# Mutating a minibinder against a Pedobacter helix-turn-helix protein

The starting design is a 94-residue helical minibinder that rests its first and third helices against the target, a helix-turn-helix protein from Pedobacter (possibly one domain of it). All structures and outcomes here are computed rather than measured.

Target sequence: MEENDFVSIWLEESGNPAIEELTQLNLDVASKAAKTLADKGLSANDLAVSLDINPDEIKRWLIGRHPFSIKIIKEIAGTLADY

Starting design: SNRERAKRAAEAFGILLIVLENAAEINAAKGDKAKKLIKKLRKVIKKFSKRVAKIADMAKNGGSEKDVDKVIDLLKADLIEAKKLLDEIAKKLQ

Co-folded model of the target and the binder:
Amino acid sequence: MEENDFVSIWLEESGNPAIEELTQLNLDVASKAAKTLADKGLSANDLAVSLDINPDEIKRWLIGRHPFSIKIIKEIAGTLADY
Amino acid sequence: SNRERAKRAAEAFGILLIVLENAAEINAAKGDKAKKLIKKLRKVIKKFSKRVAKIADMAKNGGSEKDVDKVIDLLKADLIEAKKLLDEIAKKLQ
């Protein structure tokens, strides 16, 4: 059994309201990020450079496959506002 | 290899550490009704965090198959305990 499978099953079985809130916040801000990047002609790499974050994490986050902490989500929202 | 397994485990359980830490903060912001349960959850998260650091160290410096297996089992046990507390917190905050 792969550890990634255990993690995915644990998250799915959680159904926890706080985990769902974090997930929804990530999805909401990622959706706004994708729109802002498209509107400004910027790439995921441009956002990653602005934040000094691994571009692979940003790319996965944009498609809903990487959870960022609330602290990082706030930093992203601030960066998007400055574009 | 044992290093690759430890590396994958550190990455996967590291994601859950982020999720658990933030879930504790989200629940704490909802008031004091679950304060004792959240304190218990934070203790489990602290233990889990140390074990994530341990498996990450094994990814970097190596470890026996037996030692890697043991730490992964402990990580899974911590997550089972954390889930029980999260369920209790959710019921308390209903």

Helix 1 lays hydrophobic side chains along the target's Val7, Trp10, Ile19, Leu22 and Pro67, with salt bridges to Glu2, Glu3 and Glu21 at either end. Helix 3 runs past the target's Phe6, Trp10, Asn16 and Pro17. Each trial mutates the working design, meaning the best one so far.

## Trial 1

Is Asp87Glu a predicted upgrade over the starting design?

No, it is a sideways move, and Asp87 stays. This helix 3 aspartate only grazes the target's Ser14 and Asn16, and the longer glutamate finds no lasting partner. Binder Lys83 trades a backbone hydrogen bond to target Glu13 for a salt bridge, apparently an even exchange.

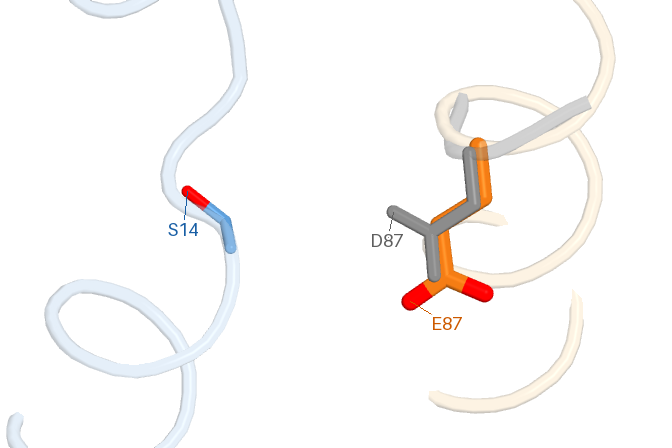
Asp87Glu near target Ser14, with the old side chain gray, the new one orange and target residues blue. In every panel, a dashed line is a polar contact in that particular model; the description keeps to bonds found in a majority of the models.

## Trial 2

Would ordering Arg8Ile give a better binder?

No, the prediction is a far worse one. Arg8 on helix 1 forms a salt bridge with target Glu2, while the variant has no reliable pose. Isoleucine cannot pair with a carboxylate and may be ill suited to this acidic edge.

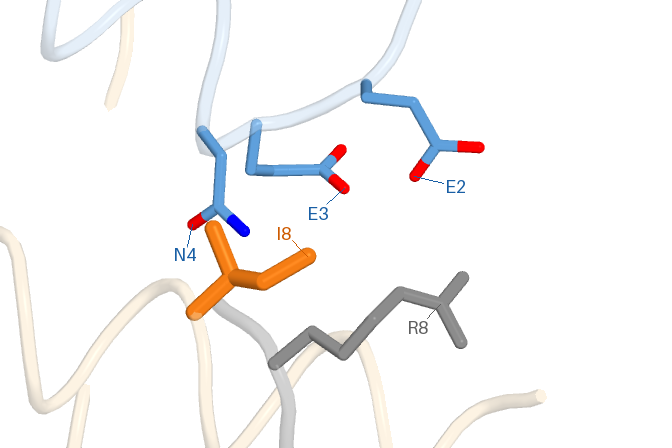
Arg8Ile beside target Glu2, Glu3 and Asn4.

## Trial 3

How does binding shift, if at all, with Ile72Met?

Predicted binding drops sharply. Ile72 on helix 3 leans against target Glu3; with methionine, the binder cannot be placed with confidence. A compact, branched side chain may hold this spot better than a flexible one.

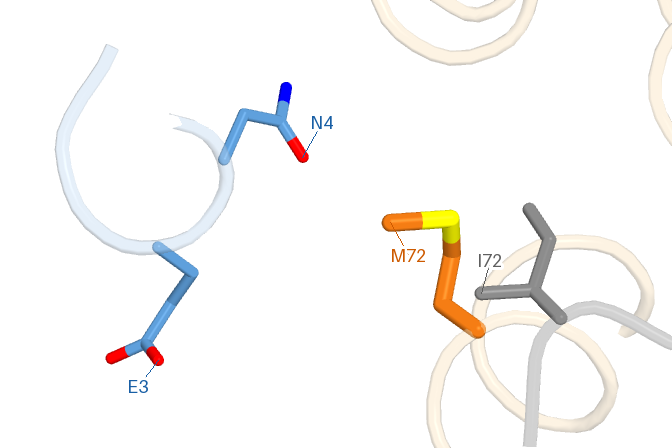
Ile72Met near target Glu3 and Asn4.

## Trial 4

Is Asn22Phe an upgrade over the working design?

No, it is a large predicted downgrade. Asn22 on helix 1 touches the target's Leu22 and Ser69 and hydrogen-bonds to the backbone of Ile70. The variant has no dependable pose, probably because the ring needs more room than the site offers.

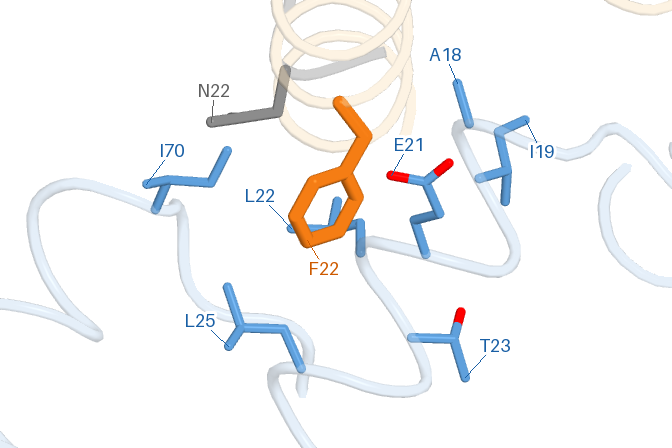
Asn22Phe among target residues including Ile19, Leu22 and Ile70.

## Trial 5

Would Ile15Glu make a better binder?

Yes, it is predicted to be better, and it joins the working design. Ile15 on helix 1 contacts only target Pro67. Glutamate keeps that contact, lies against His66 and hydrogen-bonds to it. With the target's Arg60 and Arg65 nearby, an acid plausibly suits this loop better than a hydrocarbon.

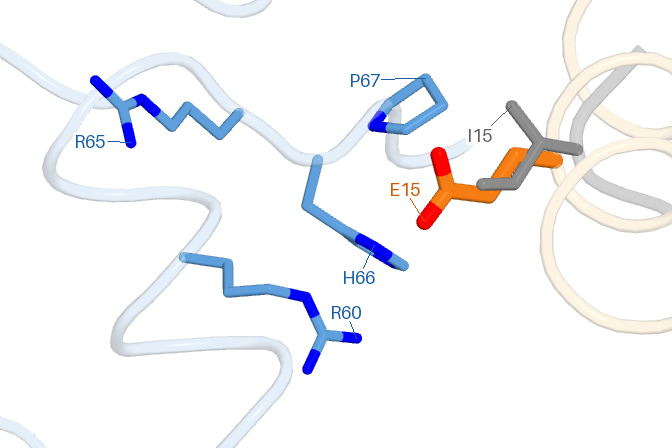
Ile15Glu with target Arg60, Arg65, His66 and Pro67.

## Trial 6

What happens to binding with Val19Ile?

Predicted binding stays about level, so Val19 remains. This helix 1 valine nestles against the target's Ile19, Leu22 and Pro67. Isoleucine keeps all three and reaches Leu11, while binder Arg8 regains its salt bridge to Glu2. The hydrophobic patch seems to accept the extra carbon without rewarding it.

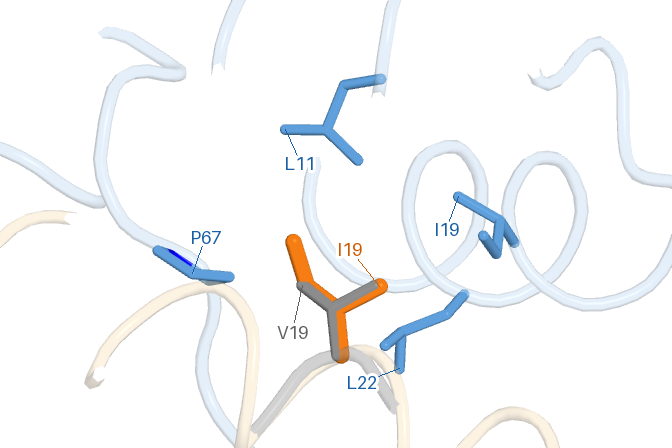
Val19Ile with target Leu11, Ile19, Leu22 and Pro67.

## Trial 7

Does Leu20Lys improve on the working design?

No, it is a steep predicted downgrade. Leu20 on helix 1 rests on target Trp10, and the lysine variant finds no convincing pose. Burying a charge in this hydrophobic spot is the likely cost.

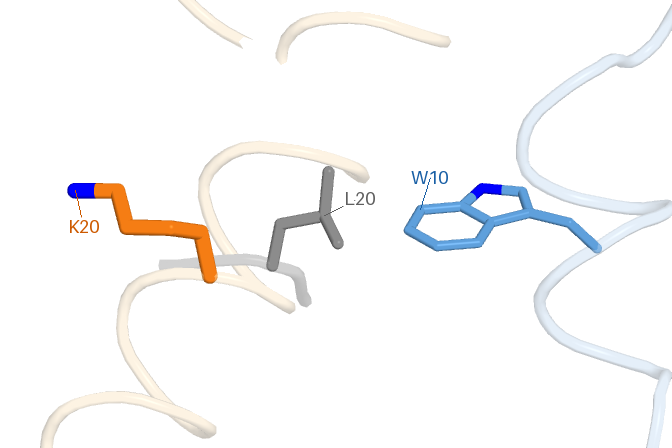
Leu20Lys beside target Trp10.

## Trial 8

Would ordering Ile26Lys yield a better binder?

No, a worse one is expected. Ile26 on helix 1 covers the target's Ala18, Glu21, Leu22 and Ile70, but lysine retains only Ala18. Binder Asn22 loses its hold on Ser69 and Ile70, and Lys30 its salt bridge to Glu21. New contacts, from binder Phe13 to Phe6 and Asn27 to Asn16, apparently cannot replace that packing.

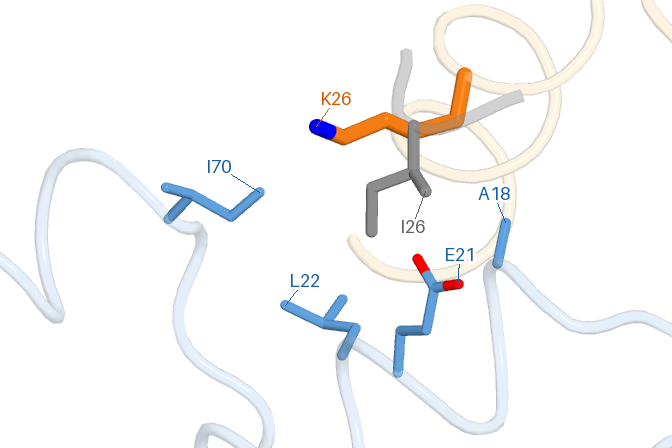
Ile26Lys with target Ala18, Glu21, Leu22 and Ile70.

## Trial 9

Which way, if any, does binding move with Ala23Phe?

It moves far downward in the prediction. Ala23 on helix 1 just brushes the target's Ala18 and Ile19, and phenylalanine leaves the pose uncertain. The light contact probably marks a gap too narrow for a ring.

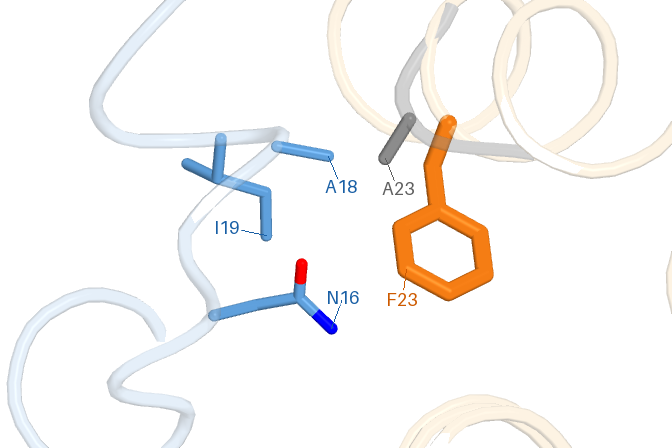
Ala23Phe near target Asn16, Ala18 and Ile19.

## Trial 10

Is Asn22Ser an upgrade for binding?

Yes, it is a predicted upgrade and is carried forward. Serine still touches target Leu22 but gives up asparagine's Ser69 contact and hydrogen bond to Ile70. Elsewhere, binder Ala90 settles back onto target Pro17. Taken with the phenylalanine result, this suggests that small size matters more here than the hydrogen bond.

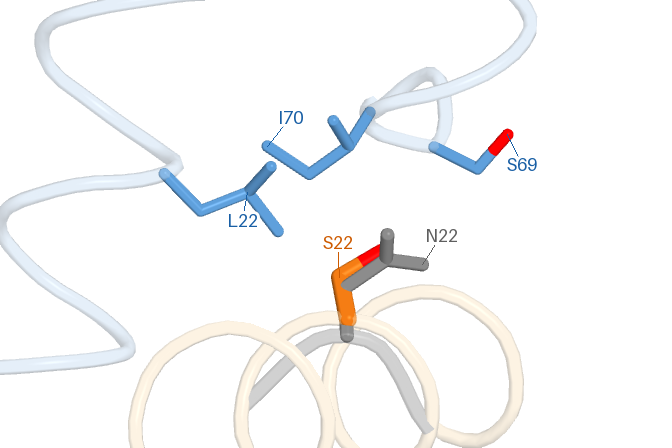
Asn22Ser with target Leu22, Ser69 and Ile70.

## Trial 11

Would Ala12Met give a better binder than the working design?

No, it is modelled as much worse. Ala12 on helix 1 sits against the target's Asn4 and Val7. The methionine variant has no trustworthy pose, perhaps because the longer side chain pushes the two helices apart.

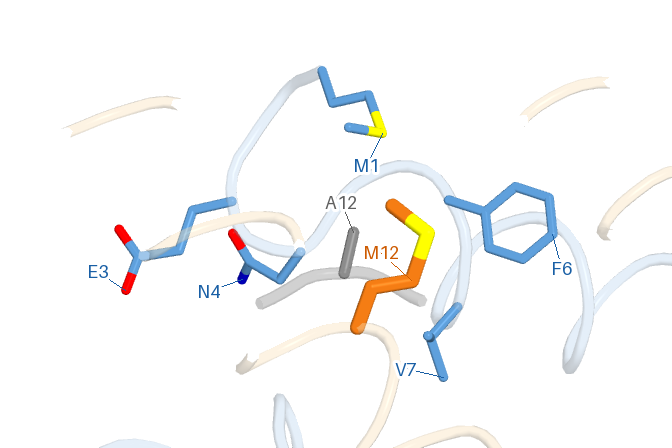
Ala12Met near target Glu3, Asn4, Phe6 and Val7.

## Trial 12

How does binding respond to Leu79Trp?

Predicted binding shifts upward, and the mutation is kept. Leu79 on helix 3 touches the target's Phe6 and Trp10, with a backbone hydrogen bond to the latter. Tryptophan contacts only Phe6. Binder Leu16 and Leu20 also leave Trp10, and Leu16 leaves Leu11, while Leu86 gains target Ile19 and Asp87 hydrogen-bonds to Asn16. The benefit may come from aromatic packing, the reseating of helix 3, or both.

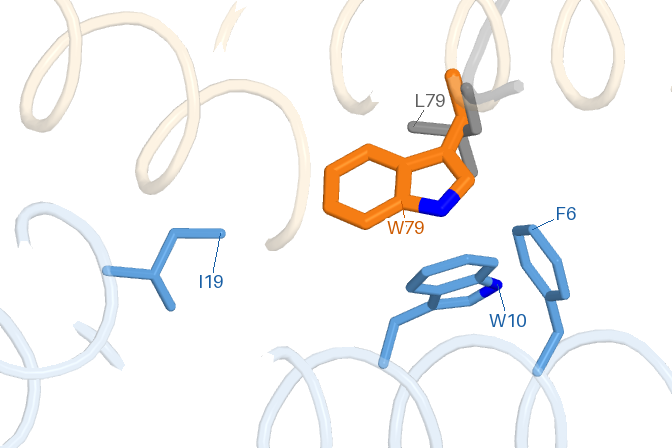
Leu79Trp with target Phe6, Trp10 and Ile19.

## Trial 13

Is Lys47Arg a step up from the working design?

No, it is a large predicted step down. Neither side chain at this helix 2 position holds a contact with the target, yet the binder's pose shifts. The contacts do not explain why.

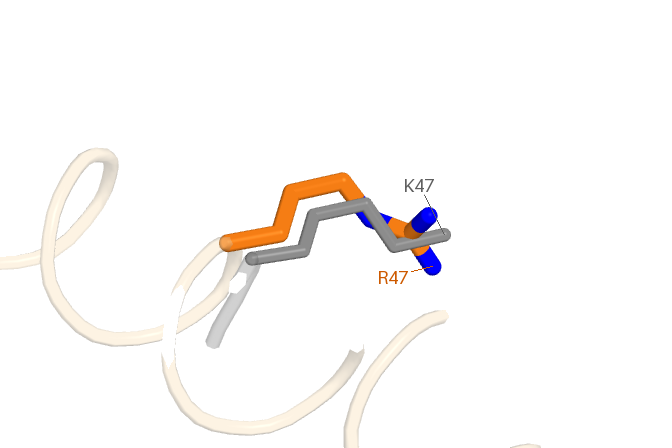
Lys47Arg, with no target residue close enough to draw.

## Trial 14

Would ordering Lys30Gly give a stronger binder?

No, a far weaker one is predicted. Lys30 on helix 1 pairs with target Glu21. With glycine the binder docks differently, and this position merely skims target Thr36. Both the lost salt bridge and glycine's tendency to loosen helices could contribute.

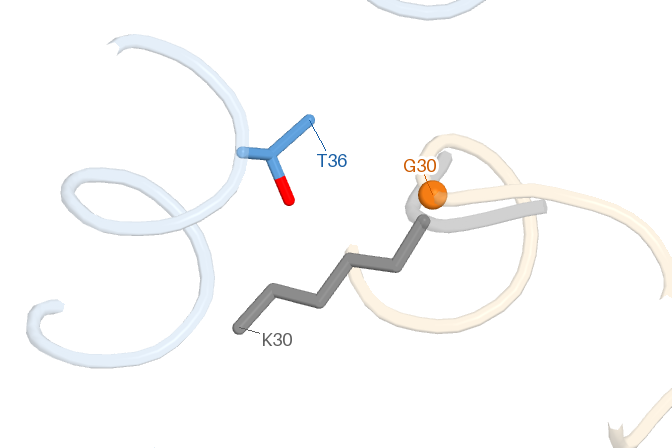
Lys30Gly near target Thr36.

## Trial 15

How does binding shift, if at all, with Phe48Tyr?

Computed binding falls steeply. Phe48 on helix 2 has no stable contact with the target, yet the variant loses a well-defined pose. The added hydroxyl might disturb the binder's own packing, but the contacts leave this open.

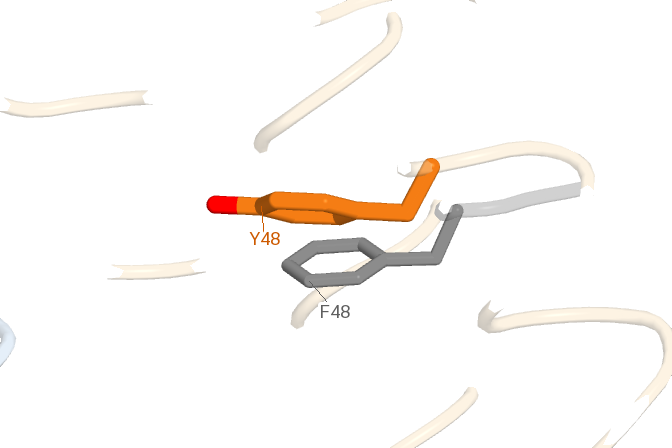
Phe48Tyr, with no target residue within drawing range.

## Trial 16

Is Ile45Val an upgrade over the working design?

No, it is a major predicted downgrade, with no reliable pose. Ile45 on helix 2 makes no persistent target contact, so the interface offers no explanation. The smaller valine could leave a gap within the binder.

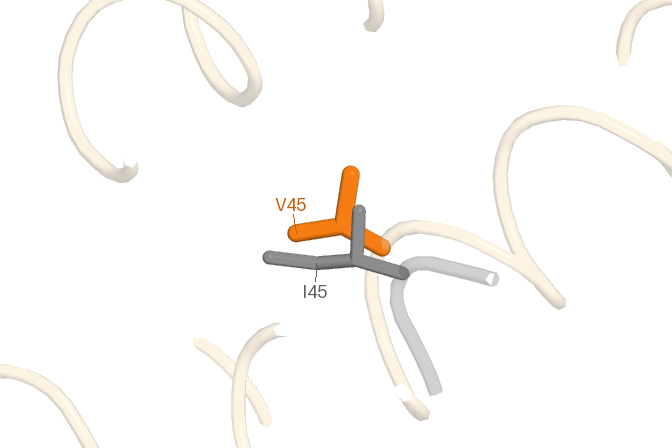
Ile45Val, with no target residue near enough to show.

## The final design and what the target wants

The best design carries Ile15Glu, Asn22Ser and Leu79Trp. It has a confidently modelled interface and is predicted to bind far better than the start.

Final design: SNRERAKRAAEAFGELLIVLESAAEINAAKGDKAKKLIKKLRKVIKKFSKRVAKIADMAKNGGSEKDVDKVIDLLKADWIEAKKLLDEIAKKLQ

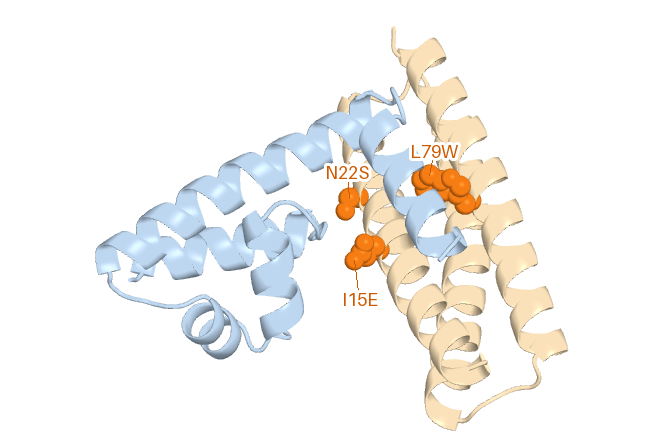
The final complex, with the target pale blue, the binder pale orange and the mutated side chains as orange spheres.

On helix 1, the predictions favor an acid at binder position 15, where glutamate hydrogen-bonds to target His66 and, in the final model, forms a salt bridge with Arg60. They favor valine or isoleucine at 19 for the target's Ile19, Leu22 and Pro67, isoleucine at 26 for Ala18, Glu21 and Leu22, and lysine at 30 for Glu21. Positions 12, 22 and 23 do best small, with alanine, serine and alanine respectively. Binder Leu16, which meets Phe6 and Val7, and Ile18, which meets Phe68 and Ser69, also contribute contacts but are untested.

On helix 3, the predictions favor isoleucine at 72 against target Glu3 and tryptophan at 79 against Phe6. Binder Lys83, Leu86, Asp87 and Ala90 hold the target's stretch from Ser14 to Ile19 through hydrogen bonds and packing.

The predictions disfavor bulk at binder positions 12, 22 and 23, lysine at 20 or 26, isoleucine at 8, methionine at 72 and glycine at 30. They also favor leaving Ile45, Lys47 and Phe48 alone, since even conservative mutations there fare poorly despite lying away from the target.